Mutating a nanobody against a putative zinc-binding protein from Pseudodesulfovibrio

The starting design was a 118-residue nanobody that sat against the C-terminal part of a putative zinc-binding protein from Pseudodesulfovibrio, using both its CDRs and its framework. Nothing here was measured; every structure and outcome was computed.

Target: MAGDPKFAKLIFSCSGCADVGEIADQTARRLTRDGVGRMFCLASMAAGIEKKIKIAQDADKVLVMDGCPLDCASKTLAAADIPWTARLRMTDQGFDKGESPATPERIDLAADIARKAFES

Starting design: EVQLQESGGGLVQAGGSLRLSCAASGSPISKAQAGWYRQAPGKQREVVAVILPNDATVYVDSVKGRFTISRDNAKNTVYLQMNSLKPEDTAVYYCNVLFDPDTHWEEWGKGTLVTVSS

A model of the two together, with the target as the first chain:
Amino acid sequence: MAGDPKFAKLIFSCSGCADVGEIADQTARRLTRDGVGRMFCLASMAAGIEKKIKIAQDADKVLVMDGCPLDCASKTLAAADIPWTARLRMTDQGFDKGESPATPERIDLAADIARKAFES
Amino acid sequence: EVQLQESGGGLVQAGGSLRLSCAASGSPISKAQAGWYRQAPGKQREVVAVILPNDATVYVDSVKGRFTISRDNAKNTVYLQMNSLKPEDTAVYYCNVLFDPDTHWEEWGKGTLVTVSS
Repeated sequence: MAGDPKFAKLIFSCSGCADVGEIADQTARRLTRDGVGRMFCLASMAAGIEKKIKIAQDADKVLVMDGCPLDCASKTLAAADIPWTARLRMTDQGFDKGESPATPERIDLAADIARKAFES
Repeated sequence: EVQLQESGGGLVQAGGSLRLSCAASGSPISKAQAGWYRQAPGKQREVVAVILPNDATVYVDSVKGRFTISRDNAKNTVYLQMNSLKPEDTAVYYCNVLFDPDTHWEEWGKGTLVTVSS
């Protein structure tokens, strides 16, 4: 197959420690399984792994998803000079922190929102 | 000060239609994310429909094909067209507009009651 770079469309998520962060994490994994993009390691950006940072900087499209207004994933990418083409925060999608367990229904809605935001 | 005013709720028979309106004052909605949410008695508030800044729309599965979210930038208003209403659609419906996600600037309406009788 000609021209199928593994890293053209990258997805980053918050670590998932809060329920809304888990929604962001599980959404990133869902989008990867569905072939929308490839979930990339947020921790490697924070750790300063130069080869992975260059891959992320060279990506055609980057989706970043935070769980809550602390914006840890977005701030991590900004500190590594990685721009994004789409950005979502789960608490902006009607998922209240502490009241939004990562049920399949919530992940389905978040994935549909994220897919449509990423395709524009 | 930005305010959202919902209207269009009421009592309707199953199978009927309603159109909800959410008029925004004080700031344009043309590039905002807007949505409709509902809360039935004894349940948590749930997402019904969202319209993204790029005009893409998302619906909860239970309303797909029956409800349509839209906006009219000239009237600064978000709509929810609700067709083929069912008793399980009975809830208070709230409009939300996310004007700036970076600062988490959002506004909520006070809600409008929709009652669907069987």

Numbering is sequential along each chain, not by an antibody scheme. CDR2 lay along the target's last helix and tail, with L52, A56 and V58 covering target D112, I113, K116 and A117. CDR3 met target R87, R89 and D92, while Q33 in CDR1 hydrogen-bonded to target Q93. In the framework, Y37 rested on target Q93 and G94, V47 touched target L109, and R45 formed a salt bridge with target D96. Each new design was a mutant of the best binder so far, the incumbent, and was compared with it.

The first design carried E106Q in CDR3, where the glutamate had no lasting contact with the target. Introducing it raised the predicted affinity, and this became the incumbent. Q106 hydrogen-bonded to target D92, probably because an amide can donate to a carboxylate that glutamate would repel. Binder Q44 also reached target E99 and binder V47 met target F95, although binder P101 lost its backbone hydrogen bond to target R89.

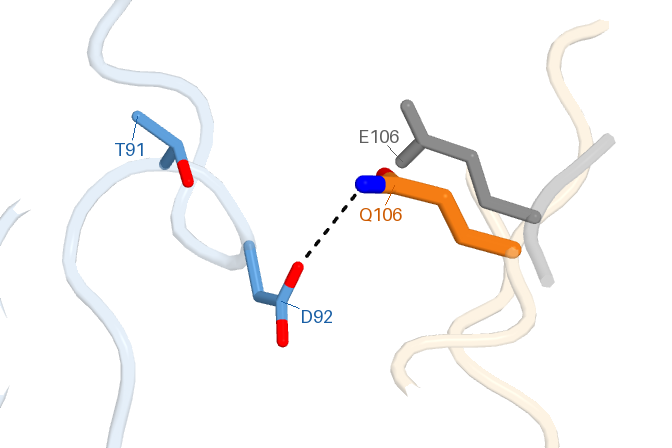
E106Q beside target T91 and D92, with the old side chain in gray, the new in orange and target residues in blue. Dashes in these pictures mark polar contacts in a single prediction; the text counts only contacts that most of the models share.

Y59L replaced a CDR2 tyrosine that only grazed target L109. Following this mutation, the binder was predicted to bind less tightly, so the tyrosine stayed. The leucine made no stable contact, and binder V47, V60 and H104 lost their contacts with target F95, L109 and D92, respectively. The ring may have helped position the surrounding binding surface.

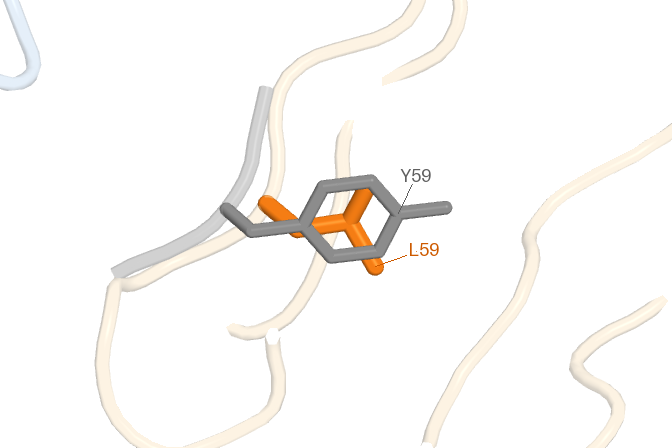
Y59L, with no target residue close enough to draw.

I29V shortened a CDR1 side chain that did not engage the target. Had it been adopted, the target was expected to be held about equally tightly. Valine made no contact either, and the incumbent stood.

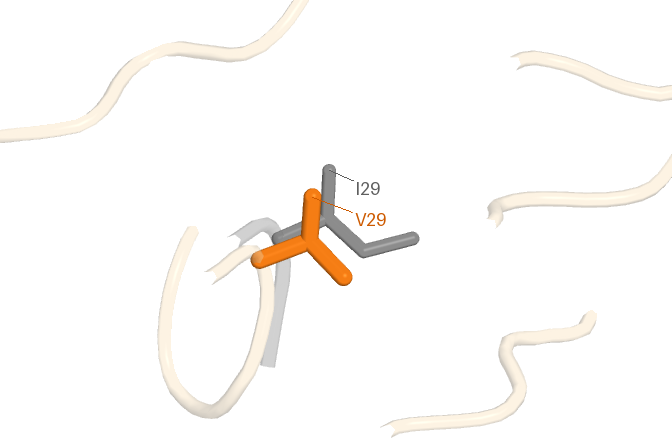
I29V, with no target residue within drawing range.

The next design combined S30R and A32K, at CDR1 positions without lasting contacts, with H104S in CDR3. The histidine had hydrogen-bonded to target D71, R89 and D92 and leaned against the first two. Introducing these mutations raised the predicted affinity, and all three were carried forward. S104 kept the bonds to target R89 and D92, and binder P101 and D102 gained backbone hydrogen bonds to that arginine, while binder Y37 and Q44 lost some packing. The small serine may have let CDR3 settle better, but the CDR1 mutations, though still out of contact, could have contributed.

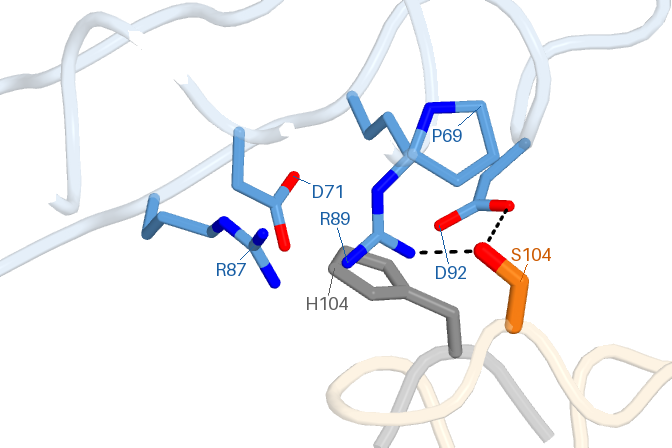
H104S among target P69, D71, R87, R89 and D92.

Y59F, L98F and S104D came together. Y59 had brushed target L109, L98 had rested against target D92, and S104 had bonded to target R89 and D92. Following these mutations, the binder was predicted to bind far less tightly, and they were dropped. It could not be placed reliably on the target, leaving no contacts to read. Repulsion between the new aspartate and target D92 was one plausible cause, and crowding by F98 another.

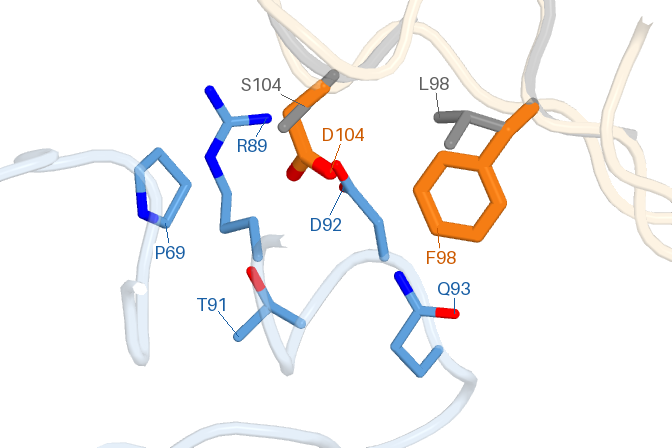
S104D and L98F overlaid on the earlier pose, with target P69, R89, T91, D92 and Q93.

L52R, N54D and S104F changed the leucine lying against target K116, the asparagine bonded to target S120, and the serine linking target R89 and D92. Had they been adopted, the predicted hold on the target would have been far weaker. No dependable binding mode emerged. Arginine may have been repelled by target K116, and phenylalanine could not have supplied the serine's side-chain hydrogen bonds.

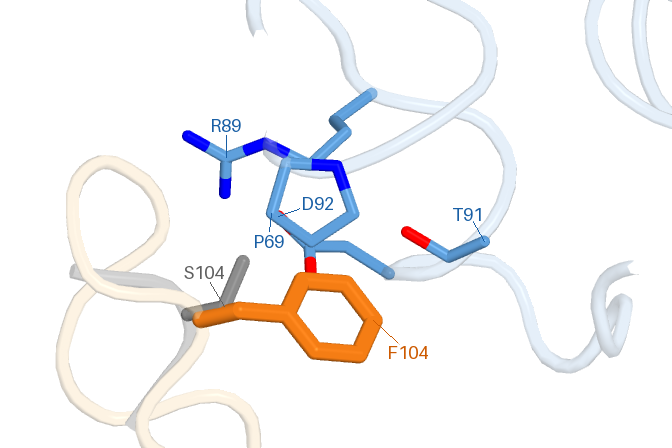
S104F overlaid on the earlier pose, with target P69, R89, T91 and D92.

A56G, L98F and S104T altered the alanine touching target K116, along with the leucine and serine at target D92. Introducing them sharply lowered the predicted affinity and left the binder's position uncertain, so the incumbent remained. Threonine kept a hydroxyl, but its extra methyl might not have fitted. The bulkier F98 or a more flexible CDR2 could equally have been responsible.

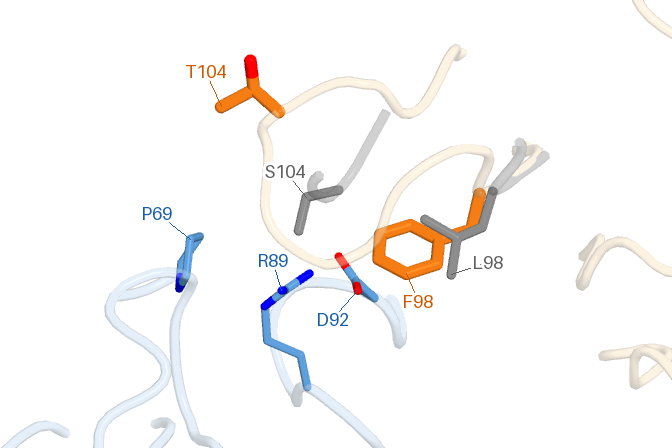
S104T and L98F overlaid on the earlier pose, with target P69, R89 and D92.

Q33E, L52Q and S104K replaced the binder's partners for target Q93, target K116 and the target R89 and D92 pair, respectively. Following these mutations, computed binding was far weaker, with no trustworthy arrangement of the complex, and none was kept. Lysine would have brought a long, positive side chain near target R89, while glutamine would have made the CDR2 patch more polar; either might have hurt.

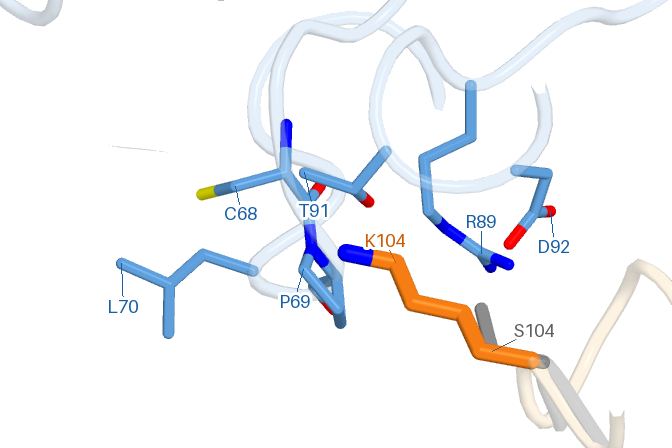
S104K overlaid on the earlier pose, with target C68, P69, L70, R89, T91 and D92.

P28T exchanged a CDR1 proline that lay clear of the target. Had it been adopted, the modelled grip would have been about the same. Threonine also found no partner, suggesting that the proline's rigidity mattered little to binding. The incumbent was unchanged.

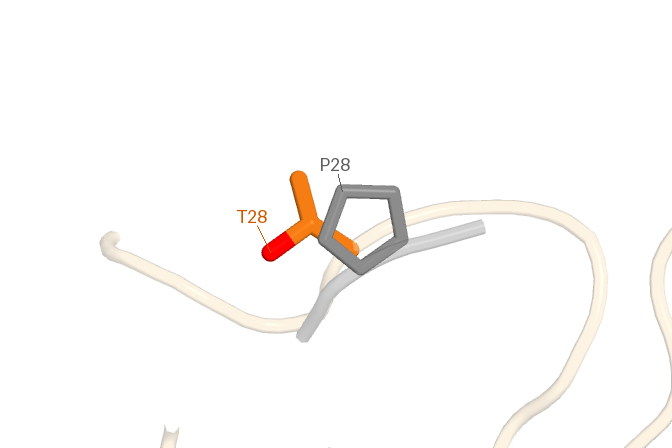
P28T, with no target residue near enough to show.

T57Q, L98F and S104H followed. T57 had made a backbone hydrogen bond with target K116, L98 had touched target D92, and S104 had bonded to target R89 and D92. Introducing the set greatly lowered the predicted affinity, and it was discarded. The modelled placement was unreliable. Since earlier designs had accommodated H104, suspicion fell more on L98F or T57Q, though neither was tested alone.

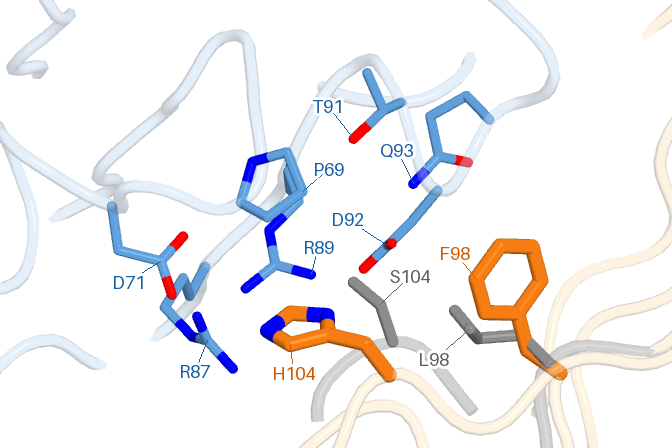
S104H and L98F with target P69, D71, R87, R89, T91, D92 and Q93.

W105Y swapped one aromatic for another at a CDR3 position with no persistent target contact. Following it, the binder was predicted to bind about as tightly as the incumbent, which stayed. Tyrosine likewise made no contact, and although binder L52 picked up target A117, that brought no clear benefit.

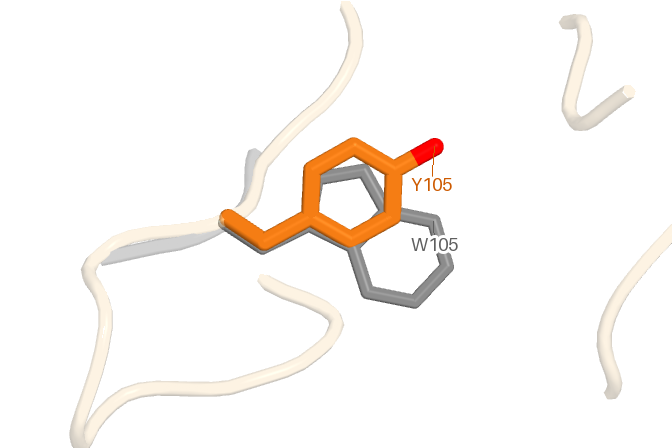
W105Y, with no target residue close enough to draw.

Q33H, V58Y and L98K changed the glutamine bonded to target Q93, the valine nestled against target D112 and I113, and the leucine on target D92. Had they been adopted, the target was expected to be held far more weakly. The binder found no well-defined seat. Tyrosine may have been too large for the valine's place on the helix, and any attraction between lysine and target D92 did not rescue the combination.

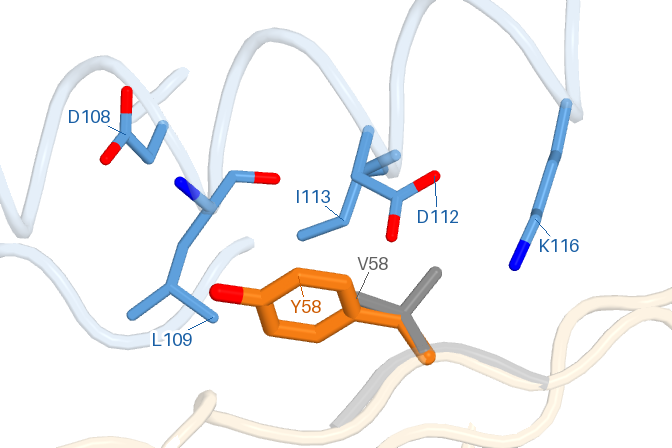
V58Y overlaid on the earlier pose, with target D108, L109, D112, I113 and K116.

N54R, T57I and L98Q replaced residues that had contacted target S120, K116 and D92, respectively. Introducing them lowered the predicted affinity steeply, and they were not retained. Without a credible complex the cause stayed open, though losing the leucine's nonpolar packing or the asparagine's short polar reach could have contributed.

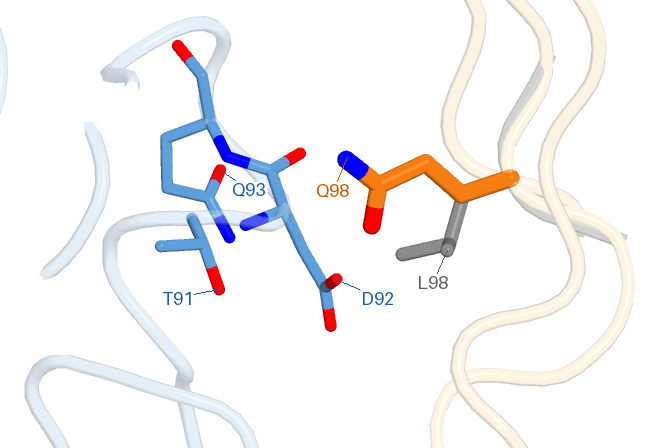
L98Q overlaid on the earlier pose, with target T91, D92 and Q93.

A56I, P101L and S104I put larger hydrophobic residues where alanine had touched target K116, proline had made a backbone bond to target R89, and serine had bonded to target R89 and D92. Following these mutations, the binder was predicted to bind far less tightly, and the incumbent stood. No clear docking emerged. Isoleucine probably suited the serine's charged surroundings poorly, and removing the proline may have loosened CDR3.

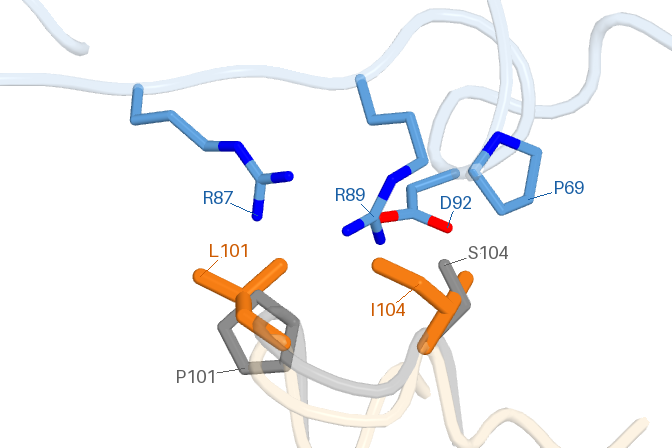
S104I and P101L overlaid on the earlier pose, with target P69, R87, R89 and D92.

Q33N, D102G and T103S came next. Q33 had hydrogen-bonded to target Q93, D102 had a backbone bond with target R89, and T103 had no regular partner. Had these been adopted, the predicted hold would have been far weaker. The new residues only skimmed the target. Binder Q44 lost a hydrogen bond to target R106, and binder L52 and N54 lost packing against target K116 and S120. Binder V58 reached target L109 and binder K64 formed a salt bridge with target D112, but binder D61 also approached that like charge. A shorter amide and a floppier CDR3 may have let the whole binder shift.

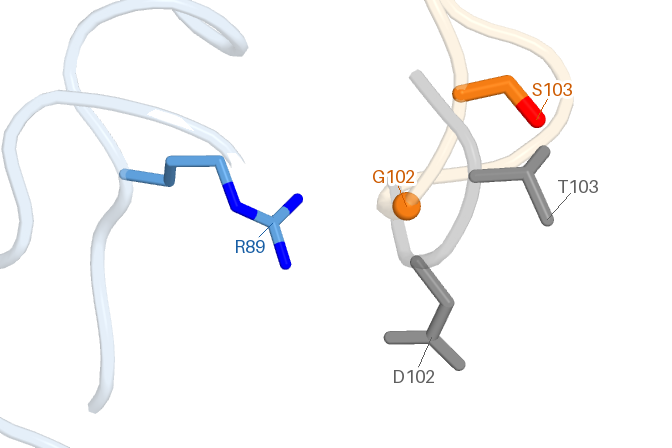
D102G and T103S near target R89, with the old binder overlaid on the new pose.

N54D, T57G and S104A altered residues hydrogen-bonded to target S120, target K116, and target R89 and D92, respectively. Introducing them cut the predicted affinity severely, with no convincing placement, and they were dropped. Alanine was unlikely to crowd anything, so the missing hydroxyl may have mattered, but so may the added charge and flexibility in CDR2.

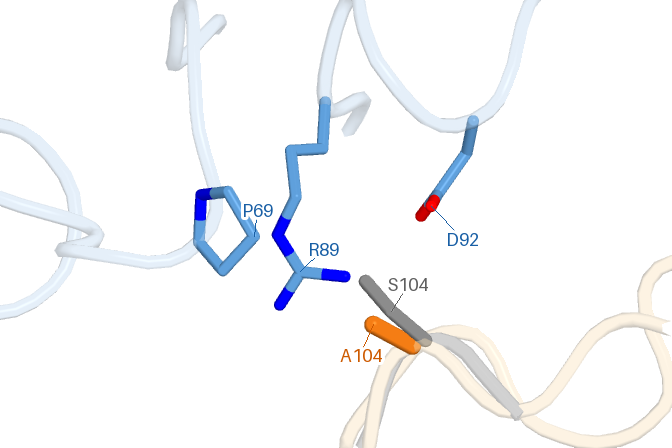
S104A overlaid on the earlier pose, with target P69, R89 and D92.

I29V and K31N in CDR1 were combined with W105Y in CDR3, all at positions without stable target contacts. Following these mutations, the binder was predicted to bind more tightly, and it became the incumbent. The new residues made no such contacts either, so the interface did not explain the gain. I29V and W105Y had each been about neutral alone, pointing to K31N or a combined effect.

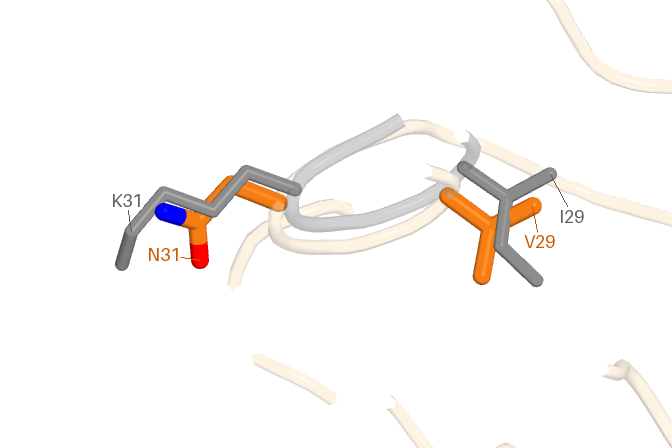
I29V and K31N, with no target residue within drawing range.

L52M replaced the CDR2 leucine lying against target K116 and A117. Had it been adopted, the target was expected to be held more weakly, so leucine stayed. Methionine lay against target I113 and A117 instead, while binder N54 lost its packing with target S120 and binder T57 its backbone bond to target K116. The longer, unbranched side chain probably nudged CDR2 out of place.

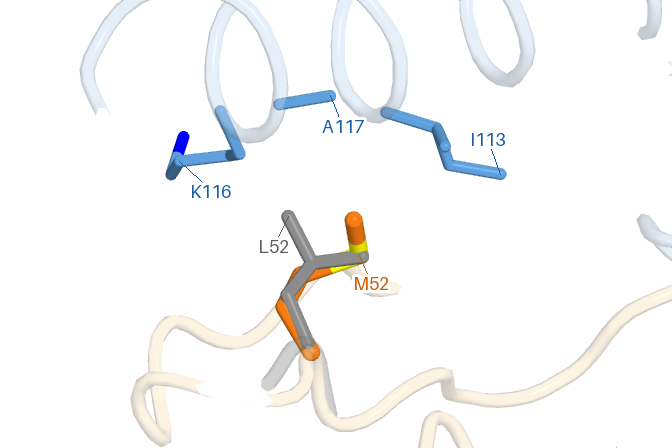
L52M beside target I113, K116 and A117.

The best design overall therefore carried I29V, S30R, K31N, A32K, H104S, W105Y and E106Q. It was predicted to bind far better than the starting design, with a confidently modelled interface.

Final design: EVQLQESGGGLVQAGGSLRLSCAASGSPVRNKQAGWYRQAPGKQREVVAVILPNDATVYVDSVKGRFTISRDNAKNTVYLQMNSLKPEDTAVYYCNVLFDPDTSYQEWGKGTLVTVSS

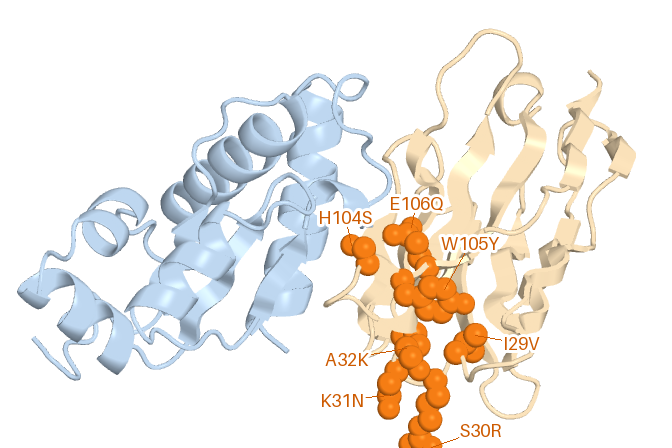
The final complex, with the target pale blue, the binder pale orange and side chains that differ from the start as orange spheres.

Around target R89 and D92, the predictions favored neutral hydrogen-bonding side chains on the binder: glutamine at 106, the only gain traced to a single mutation, and a small serine at 104. Beside them, binder L98 supplied packing, P101 and D102 made backbone bonds to target R89, and D102 paired with target R87. Along the target's last helix, they favored modest aliphatic side chains at binder L52, A56 and V58, with leucine preferred to methionine at 52, supported by N54, T57 and Y59. Binder Q33, Y37, Q44 and R45 held the target loop from Q93 to E99 through amide hydrogen bonds, aromatic packing and a salt bridge.

The predictions disfavored changing several of these contact residues at once, whether by adding bulk, adding charge or trimming to glycine, although those combinations left individual blame uncertain. Binder positions 28 to 32 and 105, outside the direct interface, were more forgiving places to vary.